# Editing an antibody against a Nocardia VOC domain-containing protein

Target, a VOC domain-containing protein from Nocardia (residues unprefixed): MAVLTRLGLPGDETAWKALGFVPNDRMLRIGQISCTLGVGAGWGFEGTETDAGILGVPEVLSDTDGDPTHPNGVTFVDHLVYWVPDLDESIAALSAVLGTAPRRRFHPRGPEGPEMAFYRVGEAFLEVVAAGRRDPALVGIAFGTPDLDATVAAVRAAGGPVGDPKPAVQGGRIAGVWHGHLDWGIAFLEPKPRTR

Starting antibody Fv (heavy chain H:, light chain L:, each numbered sequentially): VH: QVQLQESGPGLVKPSETLSLTCTVSGGSIEDIGYLWTWIRQSPGKGLEWIGHISYLGDTKYNPSLKSRLTISIDTSKTQFSLKLSSVTAADTAIYYCVRLDVVDPEDIWGQGTMVTVSS VL: DIQMTQSPSSLSASVGDRVTITCQASQDTLDHFNWYQQKPGKAPKLLIYDVTNLQTGVPSRFSGSGSGTDFTFTISSLQPEDIATYFCQHDGGEPLAFGGGTKVEIK

Structure prediction before any mutation:
Amino acid sequence: MAVLTRLGLPGDETAWKALGFVPNDRMLRIGQISCTLGVGAGWGFEGTETDAGILGVPEVLSDTDGDPTHPNGVTFVDHLVYWVPDLDESIAALSAVLGTAPRRRFHPRGPEGPEMAFYRVGEAFLEVVAAGRRDPALVGIAFGTPDLDATVAAVRAAGGPVGDPKPAVQGGRIAGVWHGHLDWGIAFLEPKPRTR
Amino acid sequence: QVQLQESGPGLVKPSETLSLTCTVSGGSIEDIGYLWTWIRQSPGKGLEWIGHISYLGDTKYNPSLKSRLTISIDTSKTQFSLKLSSVTAADTAIYYCVRLDVVDPEDIWGQGTMVTVSS
Amino acid sequence: DIQMTQSPSSLSASVGDRVTITCQASQDTLDHFNWYQQKPGKAPKLLIYDVTNLQTGVPSRFSGSGSGTDFTFTISSLQPEDIATYFCQHDGGEPLAFGGGTKVEIK
């Protein structure tokens, strides 16, 4: 079972400080994931079945034992958004690398929206979107917080361009970072309680 | 607490249409993270996945039933439904509505409702 | 489509016995392989997901193992409340499929 343990985040320390994170030497620990700044978008997995290079996203090797506590109250990475040109080919590649299959693939945003598939990769999950792109790319991230109002306040105090909390289409609440702050779509998510 | 409850006629005549409704209570049906699912259980065949629908209407059906099957959703009533046409005795089963998570193996099952196909 | 072949179809054992149920998938399930318990008059309940993981609240006497196409469910010490029918299930894409079930009874 493959687990996402490393990420390369877009942008520089200034952009992430504005979102209420505290980088140390270009590194952040968010939940169980080590994030590196200044190396471009990338990821790293433990327990892969084969070389992840076939996924078309650069590999990140650096990790950190840093403090996962942040002023913005974020406690984990909820999911990544991975855009692909063809869902069948990408599922074949992801499944070969991760040693697992998506449980579902369908059109969660309606019949006219993109087809999507989902992979649990440890604390985070991958949202795989058939977006008609030429090359695969990581394009977004959602961070989990137990208190979205406090998170939004902390982000604004740090200077970050975050919108108001609103109901999320997957339940709970969400607040998005305004476009143009970073090349990724970024959101803070207050997840709904798990069912019993 | 989210709960699912099946309702509909317990007896259906051969060649007619079986029609069931699942009512969802204690939570919203408007959630892209779930698939609203029908599963049935017959004494001879065990458990069989029938199909599912997302809240925005994307469907998948078991190929063995697809030609006779419609699953639909009414978000204003917090319900989803099953219609199976041209039934025979082979369609006699307990029918369950089930909420499946799109990422993880978490599910919520209704109590089940017995449907008998008999003249 | 993936077919699931489960055996035995029934068994009887004494309280305290080790019980073993096997299931074969017609194709590699990529570890999306689950075990359900169904007590009379009730809906199936998920016990074990993704081969080995116990669902919250499931007693540790239940365990799962296997890989690829061959899977095993074990009750290490059968208790009276474990009388049920047990089903294997794959959950790695549509159509979902279940094994034929194993009815477990106390002697």
């Amino acid at each position: 079972m493959a687990v996402l343990t490393r990420l390369g985040l877009p942008g520089d320390e200034t952009a992430w400080k504005a979102l209420g994170f505290v980088p140390n030497d270009r590194m952040l620990r968010i939940g169980q994931i080590s994030c590196t700044l200044g190396v471009g978008a990338g990821w790293g997995f433990e327990g892969t079945e084969t070389d992840a290079g076939i996924l078309g996203v650069p590999e990140v090797l650096s990790d950190t034992d840093g403090d996962p506590t942040h002023p913005n109250g974020v406690t984990f990475v909820d999911h990544l958004v991975y855009w692909v040109p063809d869902l069948d080919e990408s599922i074949a590649a992801l499944s070969a690398v991760l040693g697992t299959a998506p449980r579902r693939r369908f059109h969660p945003r309606g019949p006219e929206g993109p087809e999507m598939a989902f992979y649990r990769v440890g604390e985070a999950f991958l949202e795989v979107v058939a977006a008609g792109r030429r090359d695969p790319a990581l394009v977004g991230i959602a961070f989990g917080t137990p208190d979205l109002d406090a998170t939004v306040a902390a982000v604004r105090a740090a200077g970050g361009p975050v919108g108001d909390p609103k109901p999320a289409v997957q339940g709970g609440r969400i607040a998005g970072v305004w476009h143009g702050h970073l090349d990724w779509g970024i959101a803070f998510l207050e997840p709904k309680p798990r069912t019993r | 607490q989210v709960q699912l409850q099946e309702s509909g006629p317990g007896l259906v005549k051969p060649s007619e249409t079986l029609s069931l409704t699942c009512t969802v209570s204690g939570g919203s049906i408007e959630d892209i993270g779930y698939l609203w699912t029908w599963i049935r259980q017959s004494p001879g065949k065990g458990l069989e996945w029938i199909g599912h629908i997302s809240y925005l209407g994307d469907t998948k059906y078991n190929p063995s039933l697809k030609s006779r099957l419609t699953i639909s959703i009414d978000t204003s009533k917090t319900q989803f439904s099953l219609k199976l046409s041209s039934v025979t005795a082979a369609d006699t089963a307990i029918y369950y509505c089930v909420r499946l998570d799109v990422v993880d193996p978490e599910d919520i099952w209704g109590q089940g409702t017995m449907v008998t196909v008999s003249s | 489509d993936i077919q699931m072949t489960q055996s035995p179809s029934s068994l009887s054992a004494s309280v305290g016995d080790r019980v073993t149920i096997t299931c074969q998938a017609s194709q590699d399930t990529l570890d999306h392989f689950n075990w359900y318990q169904q007590k009379p008059g009730k809906a199936p309940k998920l016990l074990i997901y993704d081969v080995t993981n116990l669902q919250t609240g499931v007693p540790s006497r239940f365990s799962g193992s296997g890989s690829g196409t061959d899977f095993t469910f074990t009750i290490s010490s059968l208790q009276p409340e474990d009388i049920a029918t047990y089903f294997c299930q794959h959950d790695g894409g549509e159509p979902l499929a279940f094994g034929g079930g194993t009815k477990v009874e106390i002697k």

Every structure and binding outcome here comes from prediction, and none has been measured.

## The heavy-chain loops

Does H:G33L, in CDR-H1, sacrifice binding strength? No, predicted strength improves. Glycine makes no steady contact, whereas leucine rests against F118, F125 and Q170, probably filling space beside the aromatic rings with a suitably nonpolar side chain. This variant becomes the template, the best design so far, on which the next round builds.

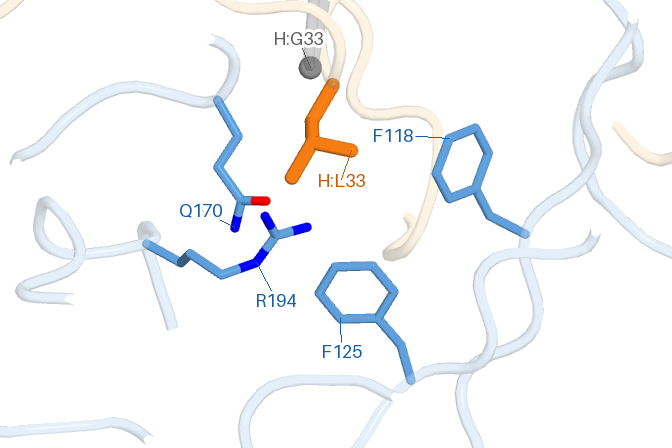
H:G33L beside F118, F125 and Q170, with the old side chain gray, the new one orange and target residues blue. In every panel, a dashed line is a polar contact in that particular model; the text follows the consensus of the predictions, so the two can differ.

Would H:D31Y, H:V102F, H:D104Y and L:E94Y tighten or loosen the grip on the target? Loosen it greatly, by prediction. No reliable pose emerges, so the cause is uncertain. The tyrosines replace acids paired with K192, R120, R194, R196 and R104, and phenylalanine may crowd the valine's place against R104, F106 and F118.

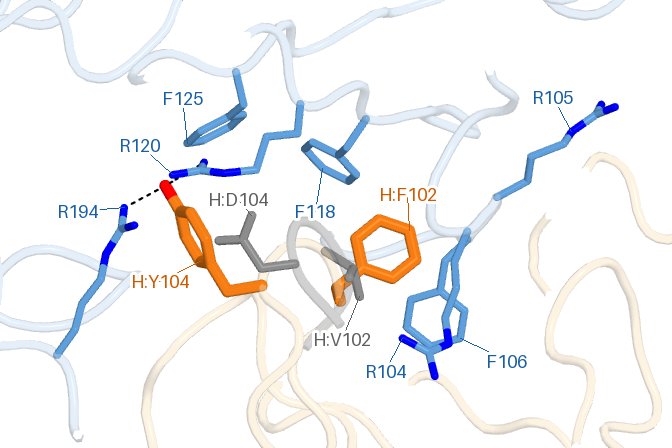
H:V102F and H:D104Y with R104, F106, F118 and R120.

Are H:D31N, H:E106F, L:D91E and L:G92S expected to increase affinity? No; little change is expected, and the template stays. H:N31 trades the K192 salt bridge for a hydrogen bond to Q170's backbone, while H:F106 leans on R194 instead of T195 and R196. L:E91 pairs with R104 as well as R103, and L:S92 makes no lasting contact. Gains and losses may cancel.

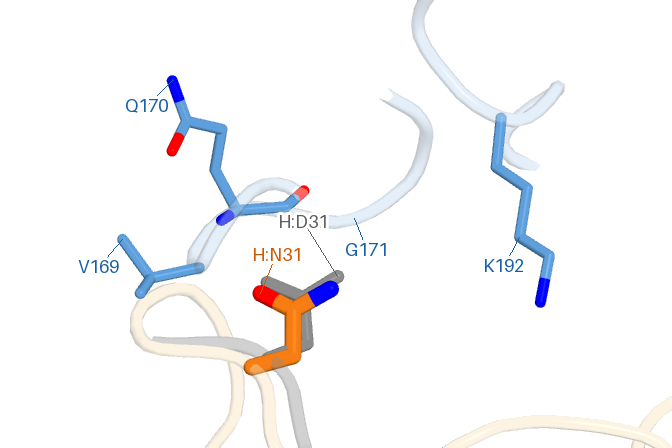
H:D31N with Q170 and K192.

Which better describes the H:L35P variant: a stronger binder than the template, or a weaker one? A weaker one, as modelled. This CDR-H1 leucine lies against R104 and F106, but proline keeps only R104. Reduced nonpolar contact is a likely cause, though proline's constrained backbone may also matter.

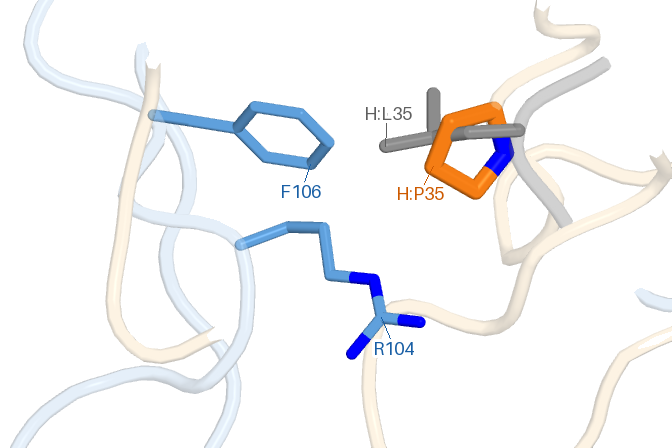
H:L35P with R104 and F106.

## The R103 strand and surrounding loops

Does L:G93A, in CDR-L3, sacrifice binding strength? No, predicted strength is about preserved, though the edit is not kept. Glycine grazes R103, and alanine finds no steady partner. The R104 salt bridge passes from L:E94 to L:D91, possibly an even exchange.

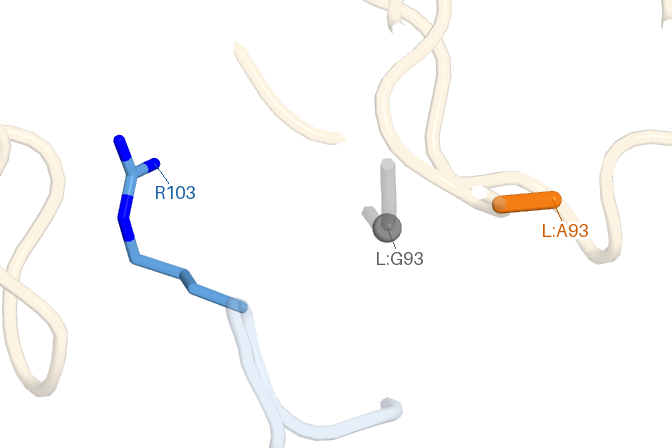
L:G93A with R103.

Would H:E30K, H:D58P, H:V103F and L:L96I tighten or loosen the grip? Loosen it sharply, in a prediction that yields no trustworthy pose. Proline cannot reproduce H:D58's hydrogen bonds to H107, and phenylalanine may be too bulky where H:V103 meets F118, R120 and F125. The charge reversal near V169 and the altered branching beside R104 could also contribute.

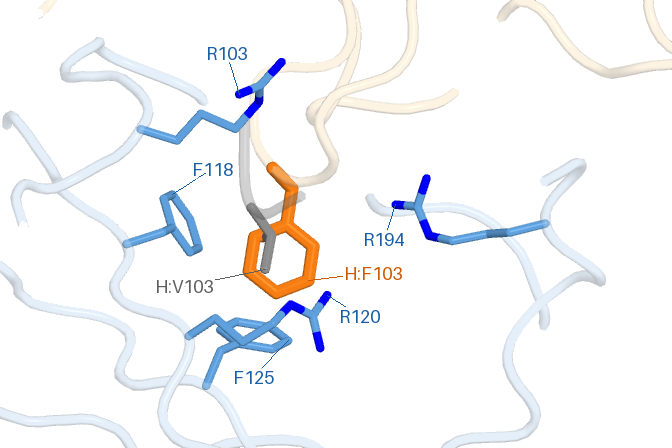
H:V103F with F118, R120 and F125.

Are H:Y34F, L:D50G, L:G92A and L:E94K expected to increase affinity? No; a large decrease is expected. The salt bridges from L:D50 to R103 and L:E94 to R104 disappear, as does H:Y34's contact with K192, while L:A92 only brushes R105. The binder shifts, and H:D107 picks up R103. Removing acids and adding lysine plausibly suits this arginine-rich strand poorly.

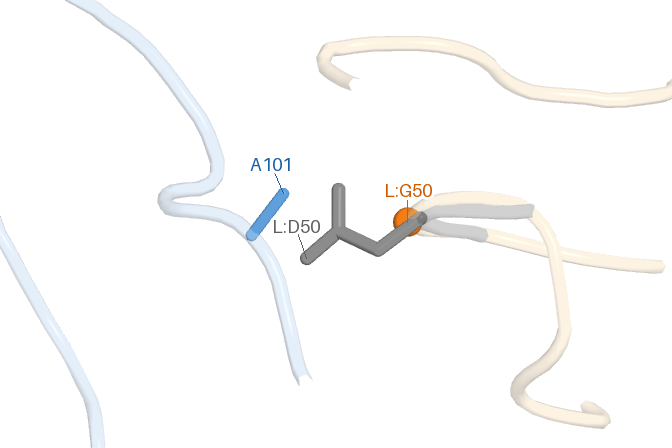
L:D50G near A101, with the old binder laid onto the new pose.

## The F118 patch, Q170 and nearby basic residues

Is the variant with H:L33Q, H:L35Y, H:G57S and H:D104E a stronger binder than the template, or a weaker one? A much weaker one, by prediction. Without a dependable pose, explanations are tentative. Both leucines that meet target phenylalanines are replaced, a side chain appears near P111, and the acid serving R120, R194 and R196 lengthens.

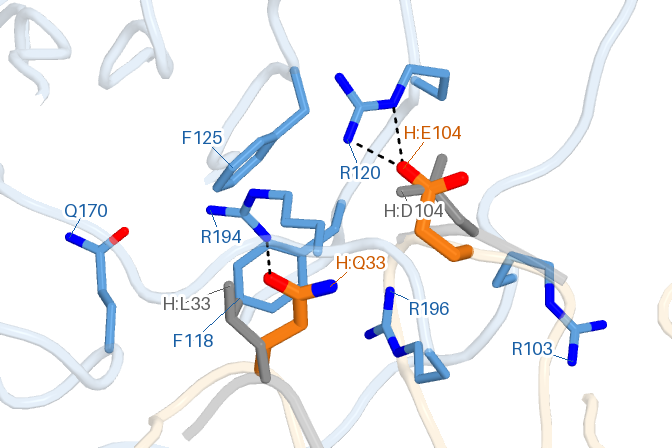
H:D104E and H:L33Q with F118, R120, F125 and R194.

Do H:Y34Q, H:Y55N, H:V103L and L:L30F sacrifice binding strength? No, computed strength roughly holds, and the template is unchanged. H:L103 retains F118, R120 and F125 and adds a backbone hydrogen bond to R103, while L:F30 covers T100 as well as A101. H:Q34 lets go of K192 and H:N55 remains marginal, suggesting that neither tyrosine is essential in this combination.

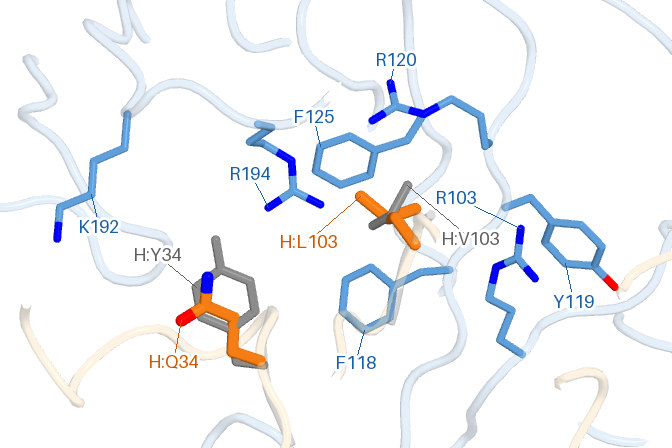
H:V103L and H:Y34Q with F118, R120, F125 and K192.

Would H:L33D tighten or loosen the grip? Loosen it, as modelled. Aspartate keeps Q170 and forms a salt bridge with K192, but gives up F118 and F125; elsewhere, L:E94 loses R104. Even on this positively charged surface, the spot beside the rings appears to prefer a nonpolar side chain.

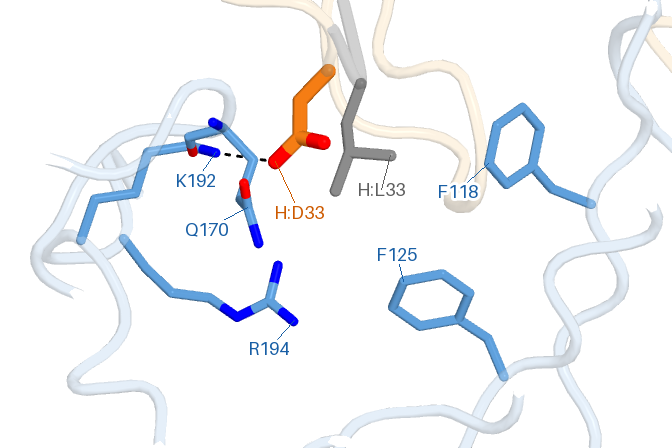
H:L33D with F118, F125, Q170 and K192.

Are H:L33Q, H:R99Y, H:D104R and L:L96G expected to increase affinity? No; a steep decrease is expected, with no convincing pose. Arginine at H:104 would probably repel R120, R194 and R196, the aspartate's partners. The leucines touching F118 and R104 also go, whereas H:R99 has no steady target contact to lose.

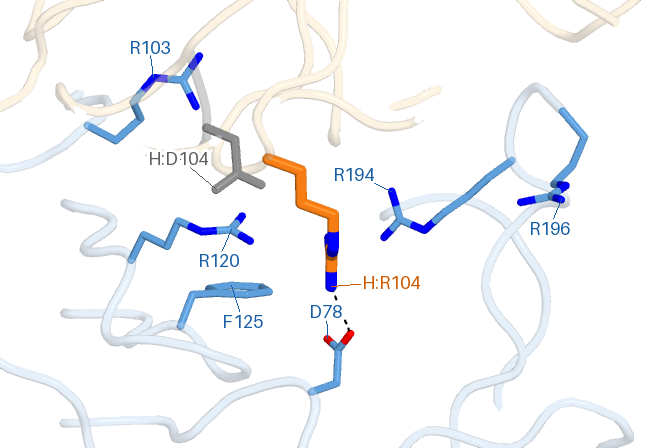
H:D104R with R120, R194 and R196.

## The H107–P111 and V169 loops

Do H:Y55G, H:L56M, L:D50L and L:G92E make a stronger binder than the template, or a weaker one? A weaker one is predicted. In CDR-H2, methionine extends the leucine's R109 contact to P108 and V169, but H:G55 and L:E92 have no steady partner. R103 pairs with H:D107 in place of L:D50. Losing the H:D31 bridge to K192 and an H:D58 hydrogen bond to H107 may outweigh the added packing.

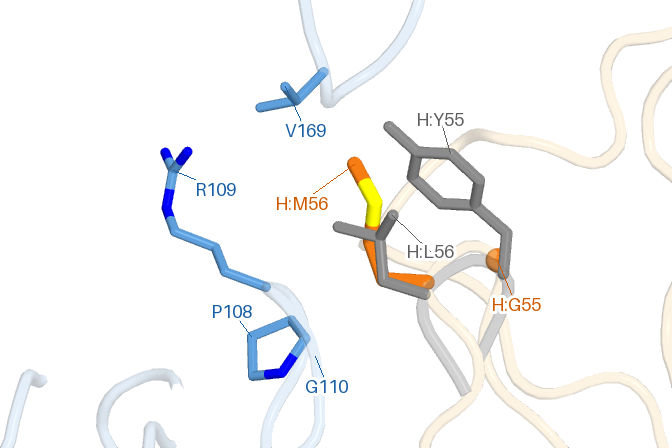
H:L56M and H:Y55G with P108, R109 and V169.

Do H:L33I, H:Y55A, H:D58N and L:G93S sacrifice binding strength? Yes, much predicted strength is sacrificed. Isoleucine reaches F118 but misses F125 and Q170, and asparagine holds H107's backbone but not its side chain. H:A55 and L:S93 shed only glancing contacts, while H:I32 loses its backbone bond to V169. Several small disruptions seem to add up.

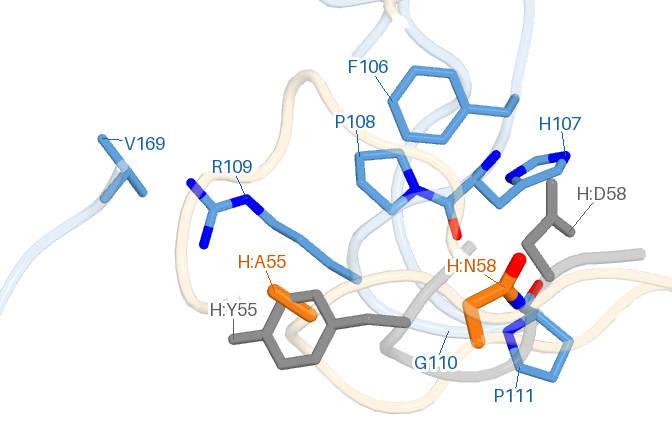
H:D58N and H:Y55A with H107, G110 and V169.

Would H:E30D, H:D31E, H:L35P and L:D50L tighten or loosen the grip? Loosen it considerably, by prediction. H:D30 stays peripheral, H:E31 keeps its charge yet misses K192, and L:L50 cannot form the R103 salt bridge. H:P35, already unfavorable alone, here retains F106 and loses R104. The unedited H:D58 also leaves H107, suggesting a wider disturbance.

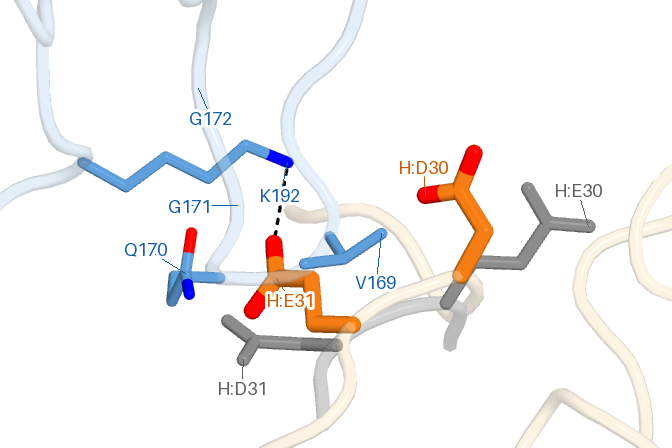
H:D31E and H:E30D with V169, Q170, G171 and K192.

## CDR-H3, CDR-L3 and neighboring loops

Are H:L100E, L:N53K, L:G93A and L:P95S expected to increase affinity? Yes, an increase is expected, and all four enter the template. Where leucine only skims R104, H:E100 forms a salt bridge. L:A93 now nestles against P102 and R104 and bonds backbone to backbone with R103, while positions L:53 and L:95 still lack steady contacts. H:D101 and H:D104 gain backbone bonds to R103, although L:D50 loses R103 and H:L33 loses F125. The new charge pair is a plausible contributor, but no edit can take sole credit, and L:G93A alone makes little difference.

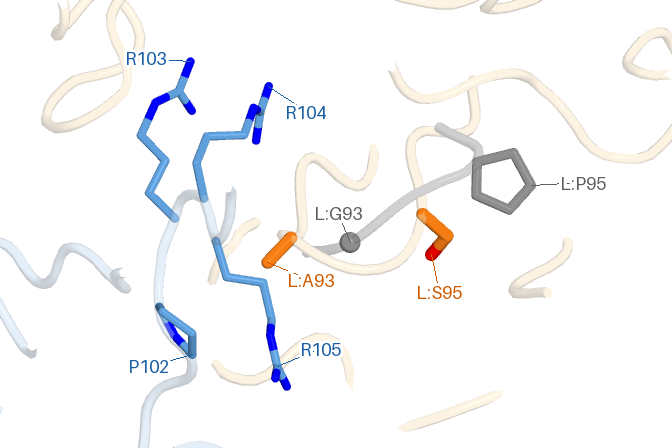
L:G93A and L:P95S with P102, R103 and R104.

Is the variant with H:Y34I, H:L56Q, H:P105D and L:L96Y a stronger binder than this template, or a weaker one? A far weaker one, as computed. H:D105 adds a salt bridge to R103, L:Y96 hydrogen-bonds to R104, and H:Q56 touches G110 as well as R109. However, H:I34 loses K192, the positive H:R99 comes close to that lysine, and H:D101, H:D104 and H:E106 lose their hold on R194. These costs probably dominate.

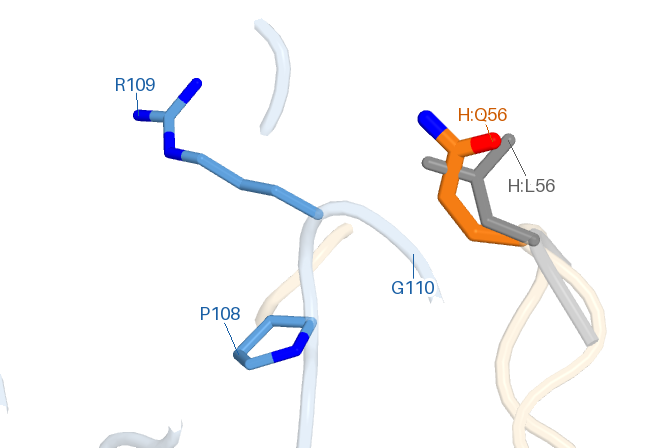
H:L56Q with P108, R109 and G110.

Do H:L56S, H:D58L, H:E106Y and L:L96W sacrifice binding strength? Yes, predicted strength falls. Serine exchanges contact with R109 for hydrogen bonds to the P108 and G110 backbone, but H:L58 cannot repeat the aspartate's bonds to H107, and H:Y106 loses the glutamate's bonds to T195. Tryptophan, like the leucine before it, hardly reaches the target. The lost polar contacts may explain the decline.

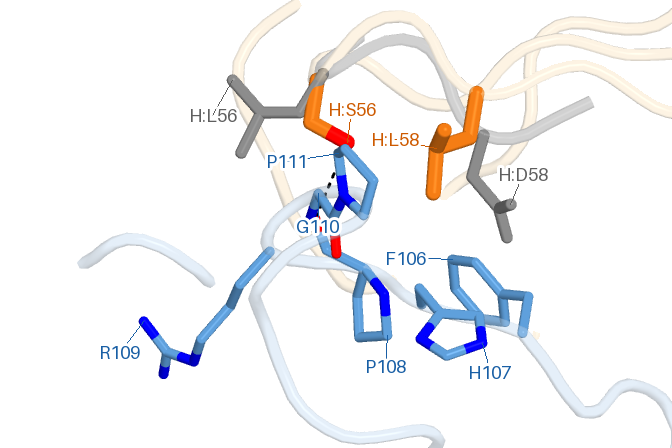
H:D58L and H:L56S with H107, P108, G110 and P111.

## The whole interface

The best design carries H:G33L, H:L100E, L:N53K, L:G93A and L:P95S. Its interface is confidently modelled, and it is predicted to bind far better than the start.

Final sequence: VH: QVQLQESGPGLVKPSETLSLTCTVSGGSIEDILYLWTWIRQSPGKGLEWIGHISYLGDTKYNPSLKSRLTISIDTSKTQFSLKLSSVTAADTAIYYCVREDVVDPEDIWGQGTMVTVSS VL: DIQMTQSPSSLSASVGDRVTITCQASQDTLDHFNWYQQKPGKAPKLLIYDVTKLQTGVPSRFSGSGSGTDFTFTISSLQPEDIATYFCQHDGAESLAFGGGTKVEIK

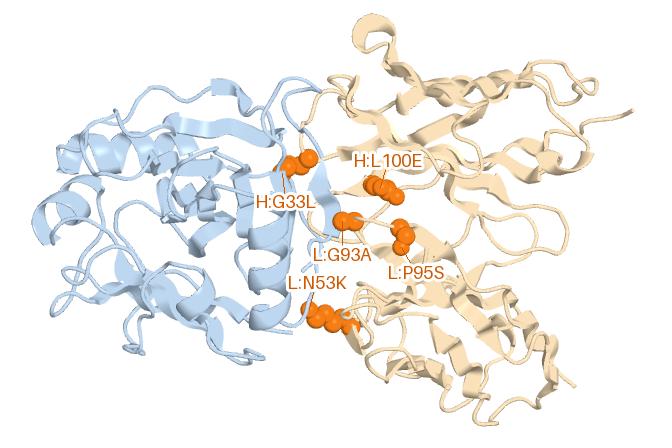
The final complex, with the target pale blue, the binder pale orange and side chains that differ from the start as orange spheres.

What does this target want from a binder? The predictions favor moderately sized nonpolar side chains against its phenylalanines: H:L33 at F118, H:L35 at F106, H:V102 at both, and valine or leucine at H:103 by F125. Single edits support the two CDR-H1 leucines most directly; the other preferences rest on contacts and combined edits.

Around that patch, they favor well-placed acids: H:E100 for R104, H:D101 for R194, H:D104 for R120 and R194, H:D107 and L:D91 for R103, and L:E94 for R105. Hydrogen bonds from H:D58 to H107, and from the backbones of H:I32 to V169 and L:A93 to R103, complete the fit. Positions H:31, H:34, H:55 and L:30 tolerate some change.

The predictions disfavor aspartate at H:33, proline at H:35, and the combinations that replace H:D58 or H:D104 or put phenylalanine at H:102 or H:103. An added salt bridge is not enough in itself, since its benefit appears to depend on which existing contacts survive.